Changing a nanobody against a Bacillota LXG domain

The target is the LXG domain of a WXG superfamily protein from Bacillota: MRVKILEHELELANQLSAIEQLFMAIEEKLKDTGYAFTSLTVDGEKIETDYVLYLSQRIGEIKEIEVGVESFRTILAEIMASAEDYLGRARPEVEKLSAEFYQGPTEESWHKFTQLLEGLQWLLEVVTTLESYHPEKQNTPGWSGEFDEKIKQLQEALQNSDHVLLGDLLQYEISPLFSAIDKEIKELMKTEGYANDPN

The starting nanobody, numbered sequentially rather than by an antibody scheme: QVQLVESGGGLVQAGGSLRLSCAASGRTFRITLMGWFRQAPGKEREFVAVVRLSDGSTDYAHSVKGRFTISRDNAKNTVYLQMNSLKPEDTAVYYCAVEVGRLLVGVLAYWGQGTQVTVSS

All structures and outcomes here are computed, not measured, with each effect coming from a comparison of predicted interfaces.

Round 1. In the binder's CDR3, Leu103 touches target Ile79, Glu125 and Val126, while Leu104 lies against target Phe72, Ile75, Leu76, Ile79 and Thr129. What does L103I+L104G do?

Prediction: A predicted gain, and this design becomes the incumbent. Ile103 loses a backbone hydrogen bond to target Glu125 but keeps its neighbours and adds Trp122. Gly104 only grazes the target, while binder Gly106 gains a backbone hydrogen bond with target Phe37. Glycine may let the loop settle against that strand, though the two changes cannot be credited separately.

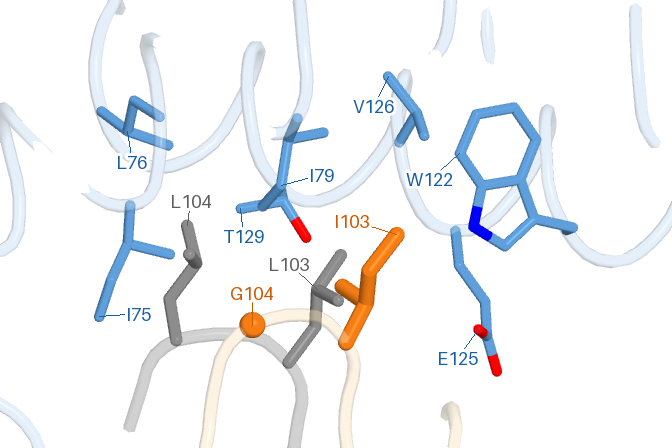
L103I+L104G near target Ile75, Ile79, Trp122 and Glu125, with old side chains gray, new ones orange and target residues blue. Each close-up shows one of several predicted models, with close polar atoms joined by dashes; some don't hold up in repeat predictions, and the text doesn't count them.

Round 2. Arg30 in the binder's CDR1 forms a salt bridge with target Glu125. How does R30P fare?

Prediction: Predicted affinity decreases, so the incumbent stays. Pro30 still touches target Glu125 but cannot pair with its charge, and binder Trp111 loses target Val52. The missing bridge, or proline's constraint on the loop, may be the cost.

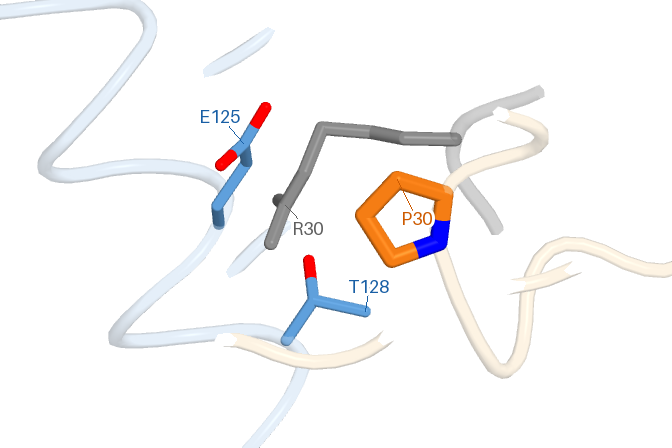
R30P beside target Glu125 and Thr128, with the old binder laid onto the new pose.

Round 3. Binder Leu33 in CDR1 touches target Asp50 and Val52, and binder Ile103 meets target Ile79, Trp122, Glu125 and Val126. Binder Gly106 bonds to the backbone of target Phe37. What follows from L33I+I103L+G106Y?

Prediction: A large predicted loss, and nothing is kept. The model cannot place this binder reliably, so no contacts explain the result. One possibility is that tyrosine is too bulky where glycine approaches the target strand.

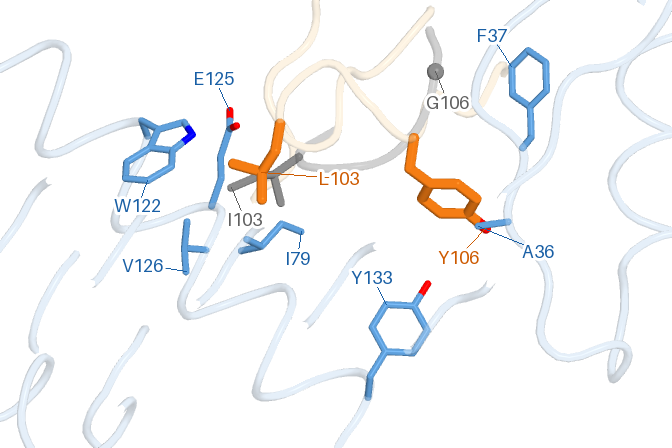
I103L+G106Y with target Ala36, Phe37, Ile79, Trp122 and Tyr133.

Round 4. Binder Arg30 pairs with target Glu125, and binder Gly104 brushes target Ile75 and Ile79. What is the effect of R30Q+G104A?

Prediction: The variant is less likely to bind, by the model, and is set aside. Gln30 finds no lasting partner. Ala104 rests on target Ile75, but binder Ile103 loses target Trp122 and binder Gly106 loses its backbone bond. Even a methyl group may displace the loop, although the lost charge could also be responsible.

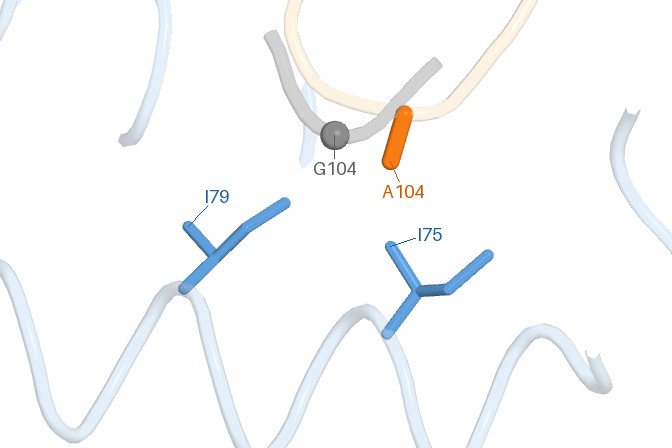
G104A beside target Ile75 and Ile79.

Round 5. The binder's own Leu53, in CDR2, has no consistent contact with the target. What happens with L53W?

Prediction: The change is predicted to boost binding and joins the incumbent. Trp53 makes no consistent target contact either, so the contacts do not explain the gain.

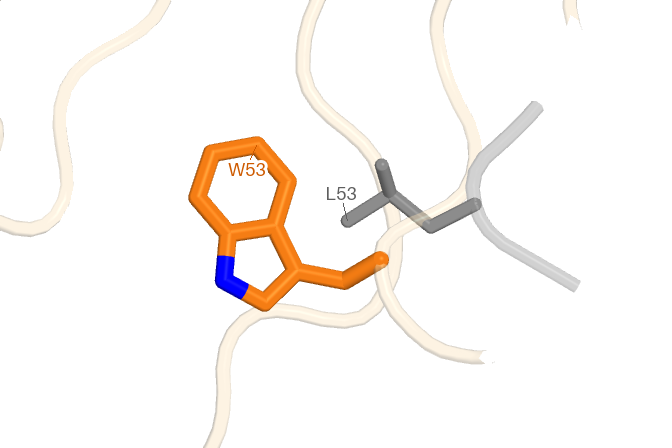
L53W on the binder, with no target residue near enough to draw.

Round 6. Binder Phe29 in CDR1 has no regular partner in the incumbent, while binder Ala109 in CDR3 sits against target Phe23. What does F29W+A109V bring?

Prediction: The predicted effect is negative, and both changes are dropped. Trp29 reaches target Gln121 and hydrogen bonds to Glu125, and Val109 adds target Val52. However, binder Arg45 loses a salt bridge to target Glu20, and binder Leu108 and Trp111 lose target Phe37 and Phe23, respectively. The added bulk may make local contacts at its neighbours' expense.

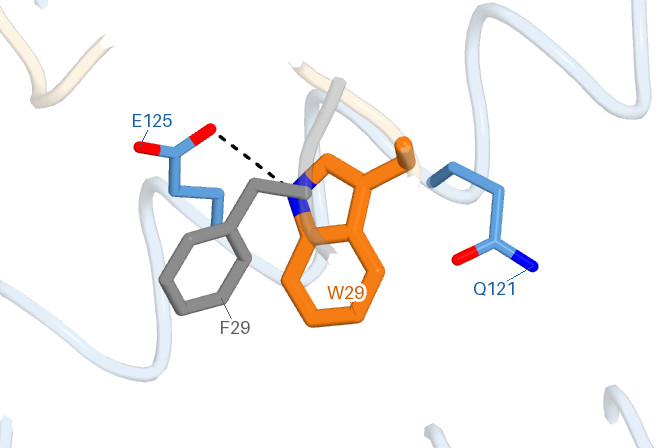
F29W near target Gln121 and Glu125, with the old binder laid onto the new pose.

Round 7. Binder Phe29 still lacks a partner. In CDR3, Val105 skims target Ala36 and Phe37, and Val107 leans on target Tyr51. How does F29S+V105R+V107P compare?

Prediction: Predicted affinity increases, and all three changes enter the incumbent. Ser29 has no stable contact. Arg105 lies along target Ala36 and Ile75 and hydrogen bonds to Thr129 and Tyr133, while Pro107 meets target Phe37 and Tyr51. Arginine plausibly suits a nonpolar patch with hydroxyl groups beyond it, and proline may brace the loop against the aromatic rings. Their separate contributions are unknown.

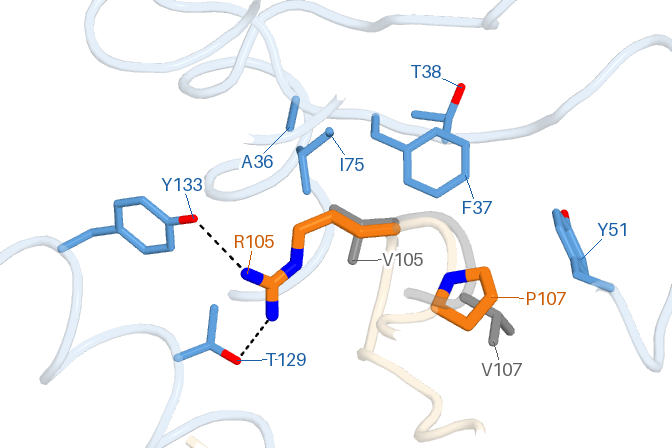
V105R+V107P among target Ala36, Phe37, Tyr51, Ile75, Thr129 and Tyr133.

Round 8. Binder Arg30 rests against target Glu125 and forms a salt bridge with it. What does R30Y do?

Prediction: Predicted binding is essentially unchanged, and the incumbent keeps Arg30. Tyr30 lies against target Trp122, while binder Arg27 takes over the bridge to target Glu125. This compensation may be why tyrosine is tolerated when the proline and glutamine variants fall behind.

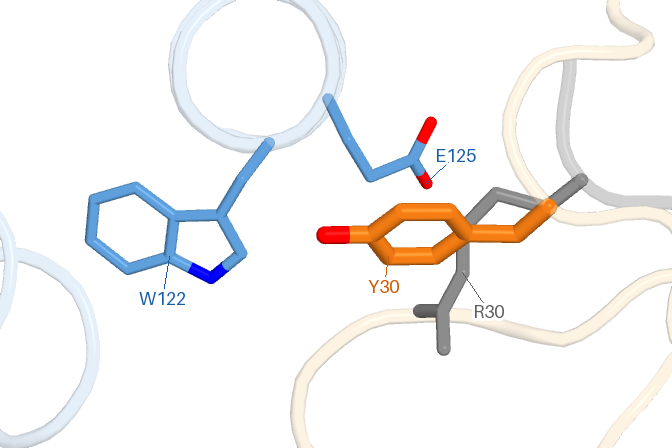
R30Y beside target Trp122 and Glu125.

Round 9. Binder Leu33 touches target Asp50 and Leu53, and Asp59 in CDR2 also meets that leucine. Arg102 in CDR3 forms a salt bridge with target Glu27. What comes of L33I+D59N+R102P?

Prediction: The set is predicted to diminish binding sharply and is discarded. Ile33 keeps only target Asp50, Asn59 stays on target Leu53, and Pro102 just grazes target Glu125. The bridge to target Glu27 disappears, as does that between binder Arg30 and target Glu125. Losing both charge pairs is a plausible cause, but no change is isolated.

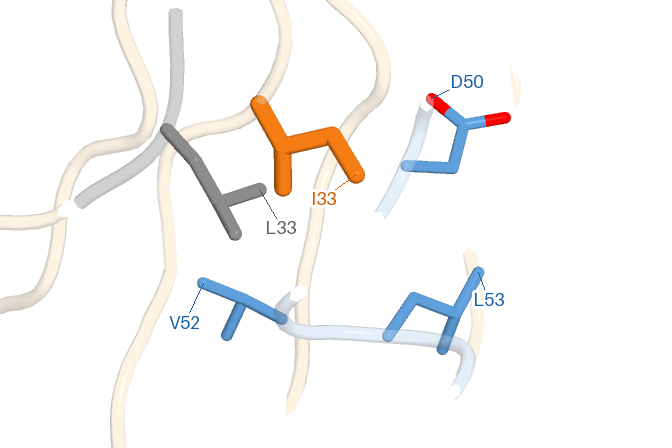
L33I with target Asp50, Val52 and Leu53.

Round 10. Glu99 in the binder's CDR3 sits close to the like charge of target Asp50. It also touches target Tyr51 and Val52 and hydrogen bonds to their backbone. What happens when E99K reverses its charge?

Prediction: By the model, this variant is far less likely to bind, so Glu99 stays. No dependable binding arrangement emerges. Glutamate can accept hydrogen bonds from backbone amides and lysine cannot, which probably matters more than relieving the repulsion.

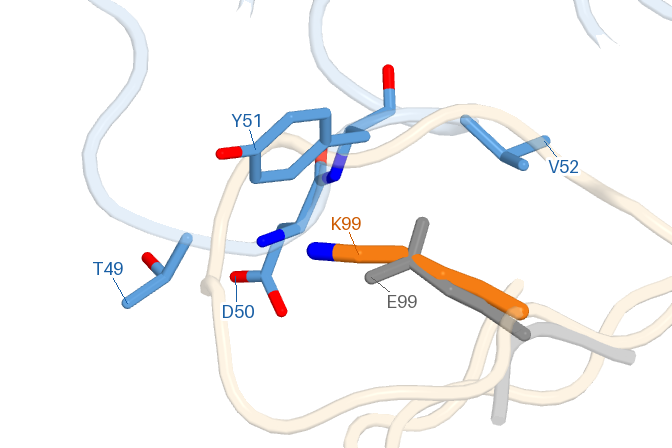
E99K near target Asp50, Tyr51 and Val52, with the variant laid onto the earlier design's pose.

Round 11. Binder Glu99 holds the backbone of target Tyr51 and Val52, and binder Pro107 touches target Phe37 and Tyr51. How does E99S+P107T fare?

Prediction: Predicted affinity decreases steeply, leaving the incumbent in place. The binder's position is too uncertain to read contacts from. Serine may be too short to replace glutamate's bonds, and threonine lacks the ring that may shape the loop.

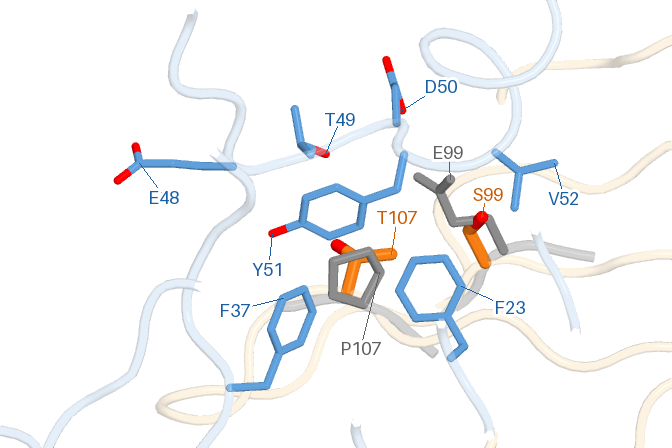
E99S+P107T with target Phe37, Asp50, Tyr51 and Val52.

Round 12. Binder Ser29 has no firm contact, binder Gly106 bonds to the backbone of target Phe37, and Leu108 in CDR3 touches target Glu27. What is the result of S29A+G106D+L108I?

Prediction: The predicted effect is strongly negative, and none is carried forward. Ala29 brushes target Gln121, and Ile108 has no lasting contact. Asp106 lies among target Phe23, Ile26 and Phe37, close to the negative Glu27. Binder Gly104 now bonds to the strand, and binder Arg30 loses its bridge. A carboxylate probably suits this nonpolar site beside an acid poorly, though the other changes may contribute.

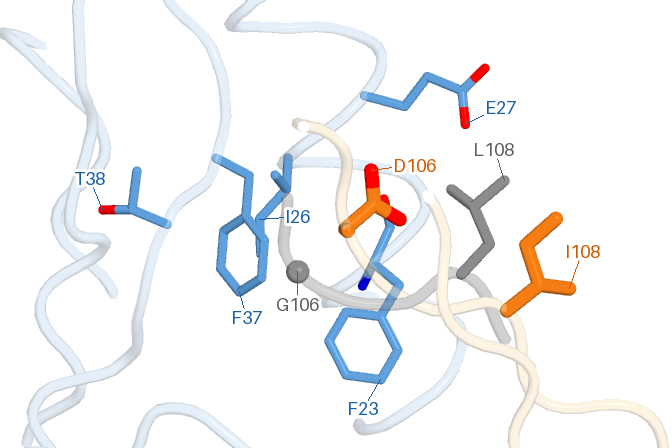
G106D+L108I among target Phe23, Ile26, Glu27 and Phe37.

Round 13. The methyl group of binder Ala109 meets target Phe23. What does A109K do?

Prediction: A large predicted loss, so alanine remains. The binder shifts, and Lys109 touches target Val52 instead. Some contacts form elsewhere, but binder Arg30 loses its bridge and binder Glu44 its hydrogen bond to target Gln15. A long, charged side chain seems not to fit this nonpolar spot.

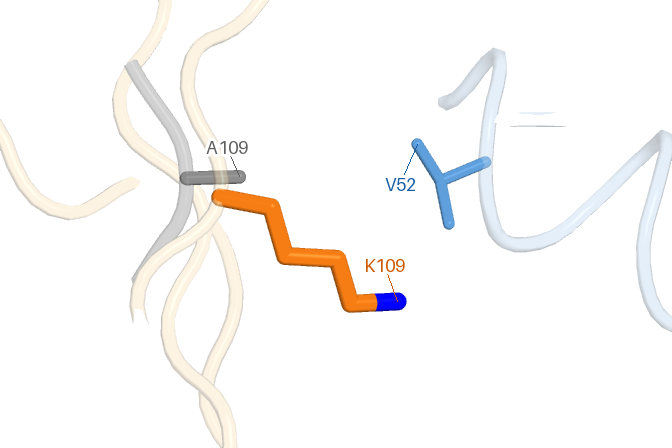
A109K beside target Val52, with the old binder laid onto the new pose.

Round 14. Binder Leu33 contacts target Asp50 and Leu53. Binder Arg105 runs past target Ala36 and Ile75 to bond with Thr129 and Tyr133. What follows from L33K+R105G?

Prediction: The pair is predicted to diminish binding greatly and is not adopted. The model settles on no trustworthy complex. Glycine cannot make arginine's side-chain contacts, and lysine would put a charge beside target Leu53, so either change could be responsible.

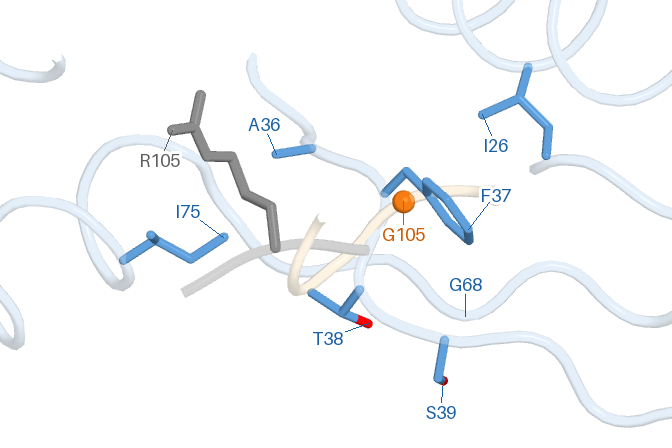
R105G near target Ala36, Phe37 and Ile75, with the variant laid onto the earlier design's pose.

Round 15. Binder Ile103 touches target Ile79, Trp122 and Glu125, binder Gly104 skims target Thr38 and Ile75, and binder Gly106 bonds to target Phe37. How does I103L+G104W+G106S compare?

Prediction: The model makes this design less likely to bind, and the incumbent stands. Leu103 touches target Glu125 and Val126. Trp104 covers target Ala36, Ile75 and Ile79 and takes over the backbone bond to Phe37, while Ser106 bonds to the backbone of target Phe23. Binder Arg105 loses target Ala36 and its bond to Thr129, suggesting that tryptophan competes with it for space.

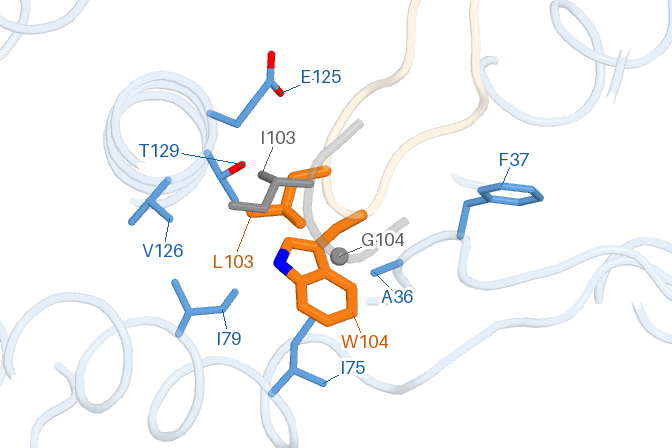
I103L+G104W among target Ala36, Phe37, Ile75, Ile79 and Glu125.

Round 16. Binder Pro107 nestles against target Phe37 and Tyr51. What is the effect of P107I?

Prediction: Predicted affinity decreases greatly, and proline is retained. Ile107 touches target Thr49 and Tyr51 but not Phe37. Despite some new contacts elsewhere, binder Arg105 again loses target Ala36 and Thr129, and binder Arg52 loses its packing against target Asp50. Proline probably supplies a loop shape that nonpolar bulk alone cannot.

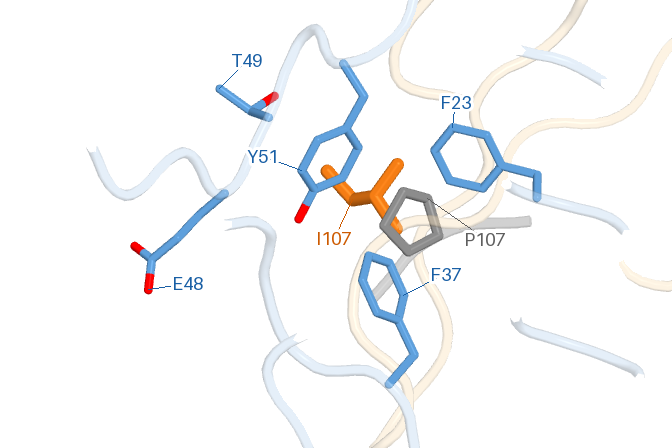
P107I with target Phe37, Thr49 and Tyr51.

The best design overall comes from round 7, carries F29S+L53W+L103I+L104G+V105R+V107P, and shows a large predicted gain over the start, with a confidently modelled interface: QVQLVESGGGLVQAGGSLRLSCAASGRTSRITLMGWFRQAPGKEREFVAVVRWSDGSTDYAHSVKGRFTISRDNAKNTVYLQMNSLKPEDTAVYYCAVEVGRIGRGPLAYWGQGTQVTVSS

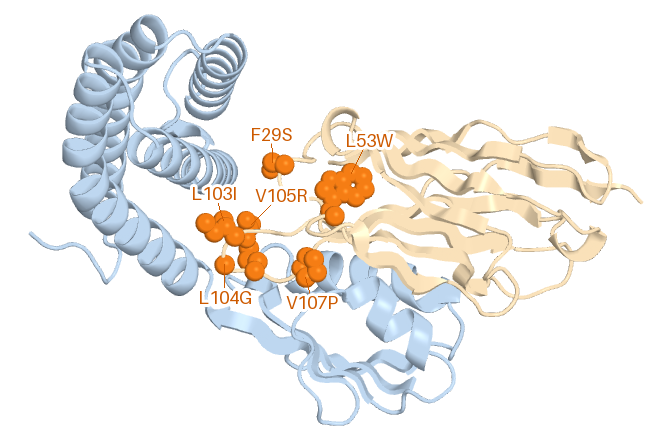
The whole final complex, with the target pale blue, the binder pale orange and side chains that differ from the start as orange spheres.

The predictions favor a binder whose CDR3 fits closely between the target's Phe37 strand and the nearby helices. The preferred loop has nonpolar Ile103 against target Ile79 and Trp122, glycines at 104 and 106, Arg105 reaching the hydroxyls of target Thr129 and Tyr133, and rigid Pro107 against target Phe37 and Tyr51. Binder Glu99 bonds to the backbone of target Tyr51 and Val52, and small Ala109 suits target Phe23. Single changes support binder Glu99, Pro107 and Ala109, whereas the other loop preferences rest on combined changes.

Around that loop, the favored design pairs binder Arg30, Arg52 and Arg102 with target Glu125, Asp50 and Glu27, respectively, although tyrosine serves about equally at 30. Nonpolar binder Leu33, Phe37, Phe47, Val50 and Trp111 cover the target patch of Leu16, Ile19, Val52 and Leu53. Tryptophan is favored at binder position 53 for reasons that remain unclear.

The predictions argue against lysine at binder positions 99 or 109, proline at 30 and isoleucine at 107. Less directly, they disfavor larger side chains at 104 and 106 and removal of the arginines at 102 and 105.